Mutating a minibinder against a Megamonas single-stranded DNA-binding protein

The target is single-stranded DNA-binding protein from Megamonas.

Target sequence: MKVYGVGRLTKDIDNIDFSATGVCVVKFTLAENIYNYKTKETEAEFYDCVAFGKLAERLGNLNIEKGEKLQIEGRLSVKVYVNKHGNKSKYTQIILNSFELCGKKAGKKAGKR

Starting binder sequence: GSSPLPITVHLPNGKKVRKAIRNVKELRRAVRVFLRELRKAGASKEQIKVFKEAMKRMEKAMAQ

Predicted starting complex, target first:
């Protein structure tokens, strides 16, 4: 399932992991604010994302800060597991294929990495 | 930048090594430690090669 989206980081990307096989892994969460027409309030929705390899290396080296806006493209991954009691649980994440920095911080804060 | 960049390396034995670096010099020192620990934990020649290549890419990115 292909995903295209725009969201803001919920916290700094301030850690880069390397697996035992040498593959870089960066995990992060994007927030998207959605207007609720019934309540007249904006509500946040959260999307867990993961990047691997050279993409993750680039993402981690940019020191992207909380609140920065990212445009992403990737695929939806859903893991289903059965717990000890026989109940199904789901874990959903977006596996990144590409990203671009965008939004207000990019226009104001050029030159700091 | 001036902010430290934490790097975590997961070893084949399930342990991990973390170093925070500020510049290329600190990265080079950290890489020596990471390689030593990877070898001690039984990383294969291929795992070491892939890790070294990733660290070289990181070094280039920091030098810009």
């Amino acid at each position: 399932m292909k995903v295209y989206g725009v969201g803001r980081l919920t916290k700094d990307i301030d850690n880069i992991d390397f697996s035992a096989t040498g593959v870089c892994v960066v995990k992060f969460t994007l927030a998207e604010n959605i207007y609720n027409y019934k309540t007249k309030e904006t509500e946040a929705e959260f999307y867990d994302c993961v990047a691997f390899g050279k993409l993750a290396e680039r993402l981690g080296n940019l020191n992207i800060e909380k609140g920065e806006k990212l445009q992403i493209e990737g695929r939806l991954s859903v893991k289903v597991y059965v717990n000890k009691h026989g109940n199904k649980s789901k874990y959903t994440q977006i596996i990144l294929n590409s990203f671009e920095l965008c939004g207000k911080k990019a226009g104001k804060k050029a030159g700091k990495r | 930048g001036s902010s430290p960049l934490p790097i975590t390396v997961h070893l084949p034995n399930g342990k991990k090594v973390r170093k925070a670096i500020r510049n290329v010099k600190e990265l080079r020192r950290a890489v020596r430690v990471f390689l030593r620990e990877l070898r001690k934990a039984g990383a294969s020649k291929e795992q070491i090669k892939v890790f070294k290549e990733a660290m070289k890419r990181m070094e280039k990115a920091m030098a810009q």

Every structure and binding outcome here comes from computation, not from experiment.

Problem: Does V50G, in the binder's second helix, reduce binding to the target?

Solution: No, predicted binding holds. Binder V50 rests against target G22, whereas glycine only grazes target T21 and G22, and binder Q47 picks up a contact with target A20. The valine seems dispensable, but the starting design remains the parent, the best design so far, on which the next mutation is made.

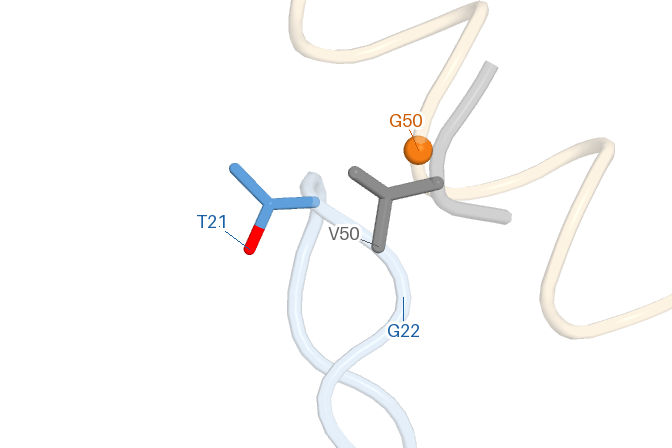
V50G near target T21 and G22, with the old side chain in gray, the new residue in orange and target residues in blue. In every panel, a dashed line is a polar contact in that particular model; the text goes by what most predictions agree on, which may be fewer bonds.

Problem: Do V9I, K19I and M55A together leave the binder's affinity intact?

Solution: No, predicted affinity drops. In the binder's first strand, I9 reaches target F18 better than valine does, but A55 in the second helix gives up methionine's contact with that ring. Position 19, in the second strand, stays off the interface. Binder H10 and P12 also lose their hold on target A20. No single mutation can be blamed, and all three are discarded.

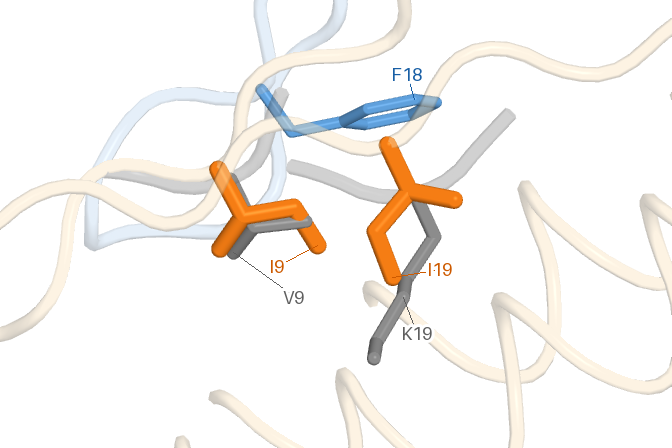
V9I and K19I, shown with target F18.

Problem: Would a variant with E26D, Q47M and E59V be a stronger or a weaker candidate for binding?

Solution: Stronger, the prediction suggests. In the second helix, Q47 only brushes the target's A20–T21 loop, while methionine lies against both residues and G22. Binder positions 26 and 59 make no lasting target contact before or after. Binder I7, V9 and M58 gain packing, although H10 and P12 let go of target A20. Better nonpolar contact is a plausible cause, but Q47M is not tested alone. The triple mutant becomes the parent.

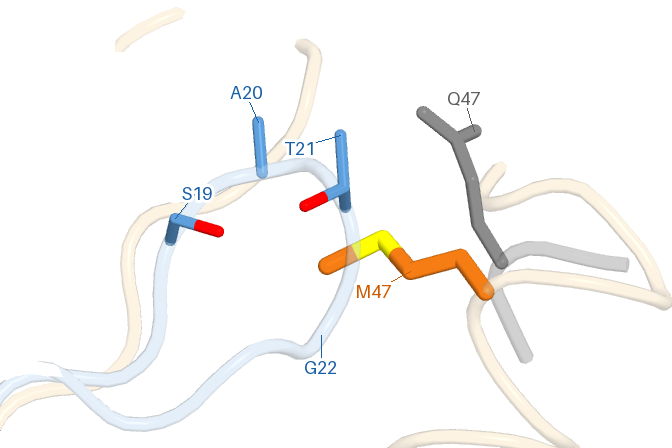
Q47M beside target S19, A20, T21 and G22.

Problem: Would R57H help or hurt the interaction with the target?

Solution: It is predicted to hurt badly. Binder R57, in the second helix, forms a salt bridge with target E57 and lies against target K54 despite their shared positive charge. Histidine is shorter and mostly neutral, so it probably cannot keep that bridge. The mutant cannot be placed reliably on the target, and the parent stays.

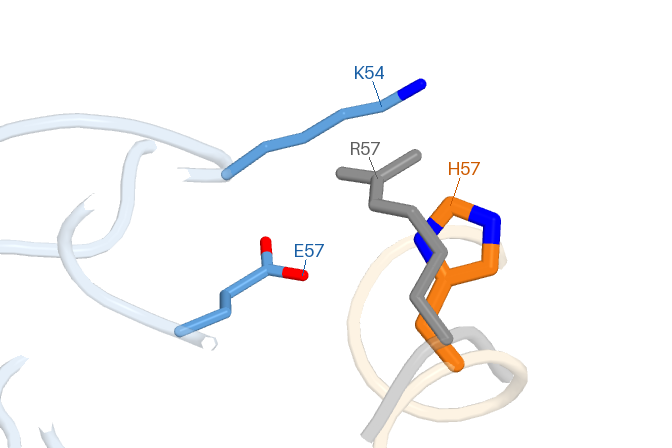
R57H with target K54 and E57.

Problem: What verdict describes the predicted binding consequence of R57M?

Solution: Decline, and a steep one. Methionine keeps much of arginine's length but offers target E57 no charge, and again no trustworthy bound structure emerges. Taken with the histidine result, this suggests that the position needs the salt bridge as well as reach. R57 is kept.

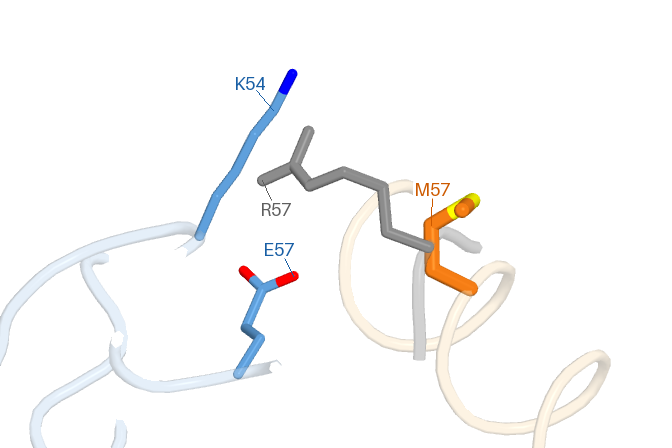
R57M with target K54 and E57.

Problem: Does F51D reduce binding to the target?

Solution: Yes, it sharply reduces predicted binding. Binder F51, in the second helix, presses against target F18, while aspartate merely skims target F18, S19, A20 and G22. The likely cost is trading an aromatic contact for a charge beside a nonpolar surface. New packing by binder A54 and M58 does not compensate, and the mutation is dropped.

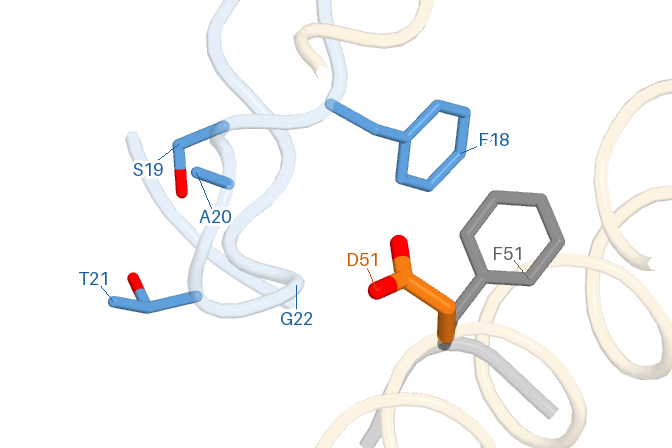
F51D facing the target stretch from F18 to G22.

Problem: Do H10V, A54H and M58Y together leave affinity intact?

Solution: No, predicted affinity falls a long way. In the parent, first-strand H10 hydrogen-bonds to target D17, while in the second helix A54 sits near target F18 and M58 contacts target F18, E57 and N61. Two bulky rings may crowd that helix face, but the variant has no dependable modelled complex, so the cause is uncertain. The parent is unchanged.

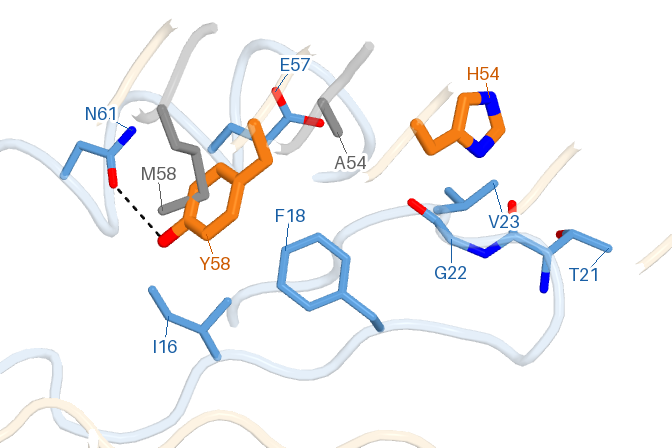
M58Y and A54H among target residues including I16, F18, E57 and N61.

Problem: On the present parent, would V50G make a stronger or a weaker candidate?

Solution: Stronger, it seems from the prediction. As in the first round, glycine gives up valine's packing against target G22. This time, however, binder H10 regains its backbone hydrogen bond to target A20, and binder P12 and L38 settle against the same alanine, at the price of some first-strand packing. Removing the side chain may let the target loop seat better in this background. V50G joins the parent.

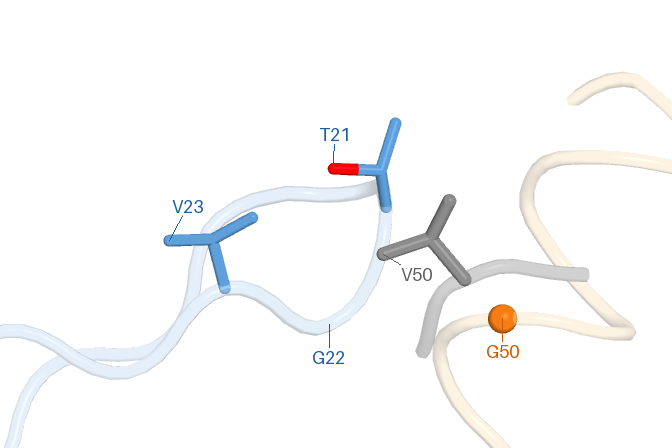
V50G beside target T21, G22 and V23.

Problem: Would P6Y help or hurt the interaction?

Solution: Help, according to the model. Binder P6, in the first strand, touches target D14 and makes a backbone hydrogen bond with target I16. Tyrosine keeps that bond, adds a backbone bond to target D14 and leans on target N15, while binder I7 regains contact with target I16. Proline has no backbone NH to donate, so replacing it probably helps by extending the pairing between the strands. P6Y is carried forward.

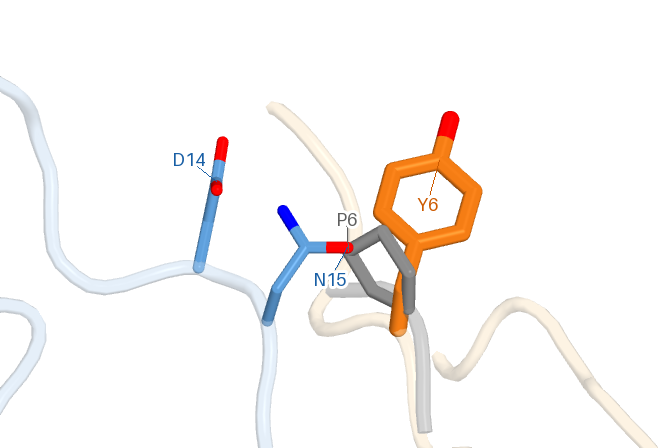
P6Y alongside target D14 and N15.

Problem: What is the predicted effect on binding of combining M55W, R57N and M58S?

Solution: Decline, by a wide margin. All three sit in the second helix. W55 still meets target F18, but N57 loses the salt bridge to target E57, and S58 exchanges methionine's broad packing for a hydrogen bond to target N61. The lost bridge fits the earlier R57 results, though this round cannot apportion the damage. None of the three is kept.

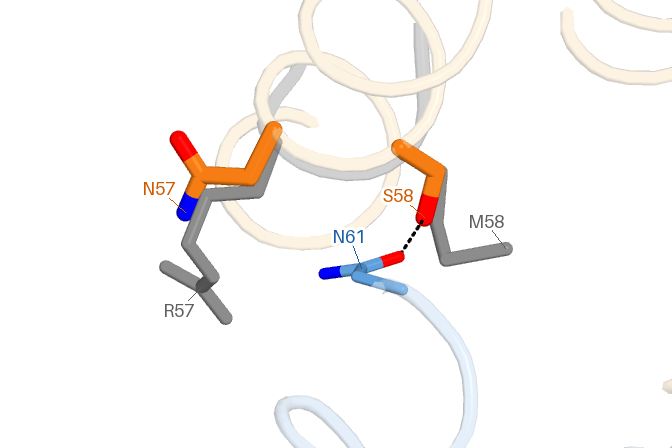
M58S and R57N near target N61, with the old binder laid onto the new pose.

Problem: Do T8Y, H10S and M62Y together reduce binding?

Solution: Yes, modelled binding weakens. In the first strand, Y8 keeps threonine's backbone bonds and adds contacts with target N15 and D17, while S10 loses histidine's contacts with D17. Position 62, in the second helix, hardly meets the target either way. Binder K16 gains a salt bridge to target D17, and binder R18 loses its hydrogen bond to target N15. These mixed changes do not clearly explain the drop, and the parent stands.

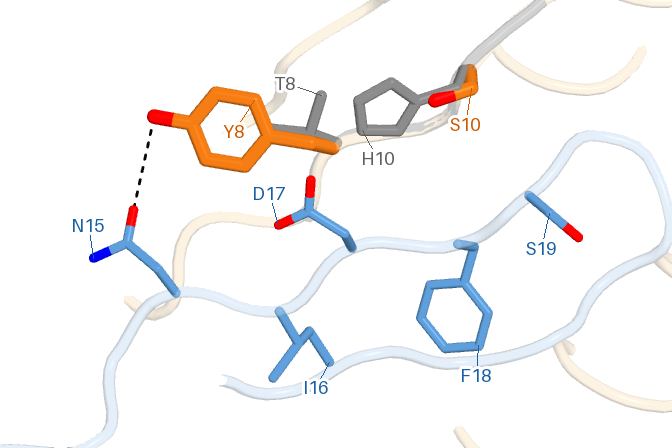
T8Y and H10S along the target strand from N15 to S19.

Problem: Does F51G leave the binder's affinity intact?

Solution: No, computed affinity drops. In this parent, F51 nestles against target F18 and G22 and makes a backbone hydrogen bond with target T21. Glycine holds none of these contacts. Since it adds no charge, the result suggests that losing the ring is costly in itself. F51 stays.

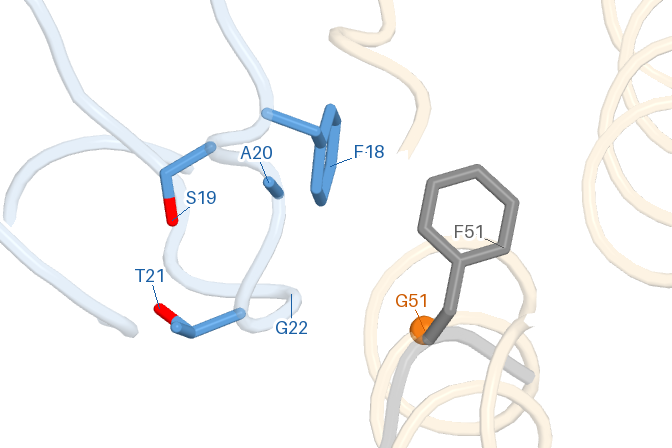
F51G opposite target F18 through G22.

Problem: Would the H10L variant be a stronger or a weaker candidate?

Solution: Neither, as it is predicted to be about equivalent. Leucine loses histidine's hydrogen bond and packing with target D17 but preserves the backbone bonds to target F18 and A20. Binder F51 also eases off target F18 at no evident cost. The backbone seems to matter most at position 10, and the parent is retained.

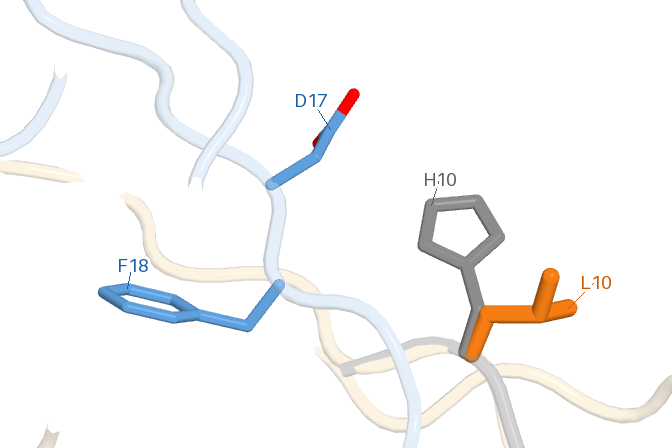
H10L with target D17 and F18.

Problem: Would H10Y help or hurt the interaction?

Solution: Neither, really, in the prediction. Tyrosine lies against target D17 without histidine's hydrogen bond, and the backbone pairing is undisturbed. A larger ring appears to fit without adding anything, so the parent keeps H10.

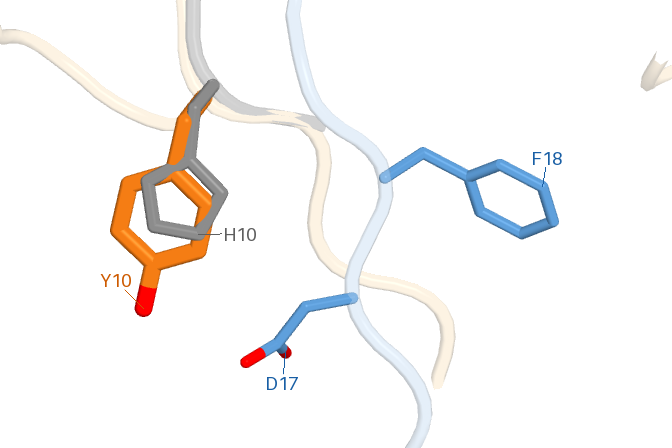
H10Y with target D17 and F18.

Problem: Which verdict sums up the predicted binding consequence of H10F?

Solution: None. Phenylalanine likewise covers target D17 and keeps the backbone bonds, although binder F51 loses its packing with target F18. This ring cannot replace histidine's hydrogen bond to D17, a further sign that the bond is optional. The mutation is not adopted.

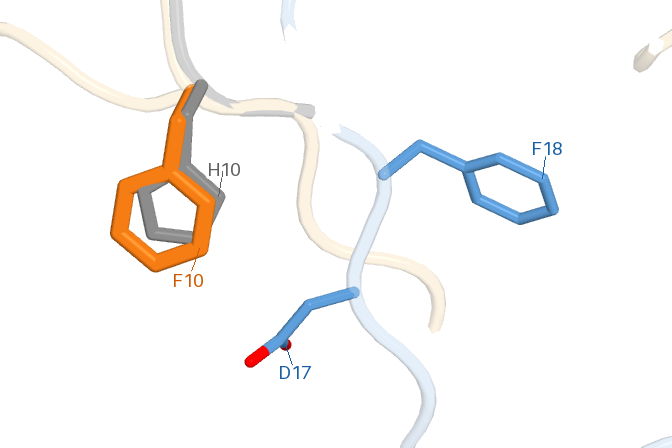
H10F with target D17 and F18.

Problem: Does M47V reduce binding to the target?

Solution: No, binding is expected to hold. Binder M47 spans target A20 and T21, while the shorter valine retains only T21. Binder Y6 and I7 also lose packing against target N15 and I16, apparently without penalty. A smaller nonpolar residue seems sufficient here, but M47 stays in the parent.

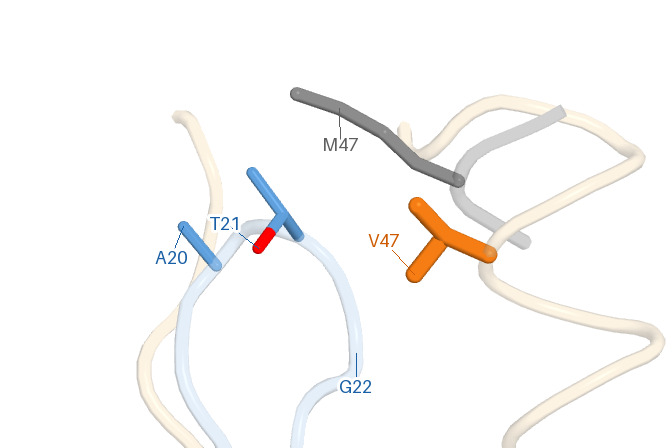
M47V by target A20, T21 and G22.

Problem: Does M58V leave affinity intact?

Solution: No, predicted affinity falls. Binder M58 reaches both the target strand, at I16 and F18, and the target helix, at E57 and N61. Valine keeps only F18, and binder R18 loses its hydrogen bond to target N15. A short, branched side chain probably cannot bridge the two surfaces, so M58 remains.

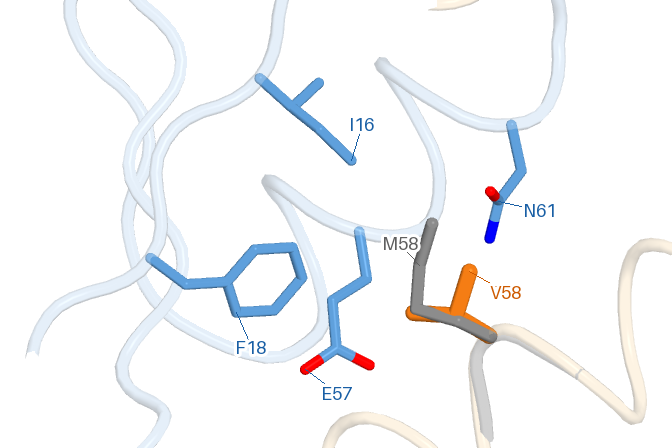
M58V among target I16, F18, E57 and N61.

Problem: Would M47L give a stronger or a weaker candidate?

Solution: Neither, since the two look equivalent in the model. Like valine, leucine keeps the contact with target T21 and loses the one with A20, and binder Y6 and I7 loosen in the same way. Position 47 appears to accept several nonpolar shapes, and the parent is unchanged.

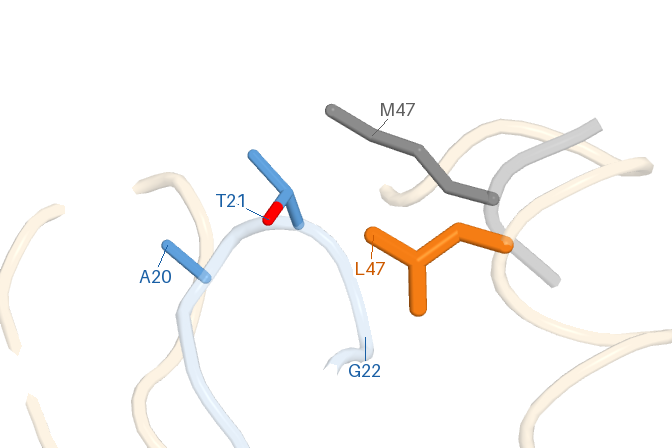
M47L by target A20, T21 and G22.

The best design overall carries P6Y, E26D, Q47M, V50G and E59V. It is predicted to bind far better than the starting design, and its interface is modelled with confidence.

Final binder sequence: GSSPLYITVHLPNGKKVRKAIRNVKDLRRAVRVFLRELRKAGASKEMIKGFKEAMKRMVKAMAQ

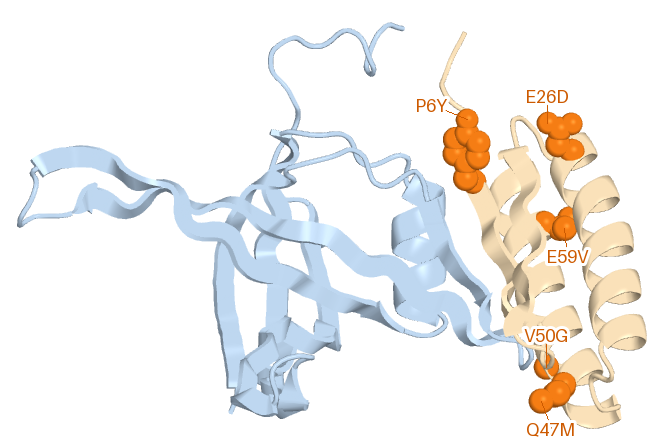
The whole final complex, with the target in pale blue, the binder in pale orange and side chains that differ from the start as orange spheres.

Against this target, the predictions favor a binder whose first strand pairs through the backbone of positions 6, 8 and 10 with target D14, I16, F18 and A20. Position 6 does better with tyrosine than with proline, probably because its backbone can then donate a hydrogen bond. Position 10 accepts histidine, leucine, tyrosine or phenylalanine.

In the binder's second helix, they favor an aromatic ring at 51 beside target F18, a long nonpolar side chain at 58 between the target's strand and helix, and arginine at 57 to pair with target E57. Near the target's A20–T21 loop, methionine, valine and leucine serve about equally at 47, and glycine at 50 is neutral or helpful depending on the background. The changes to avoid are removing the charge at 57, shortening 58, and replacing the ring at 51 with glycine or an acidic side chain.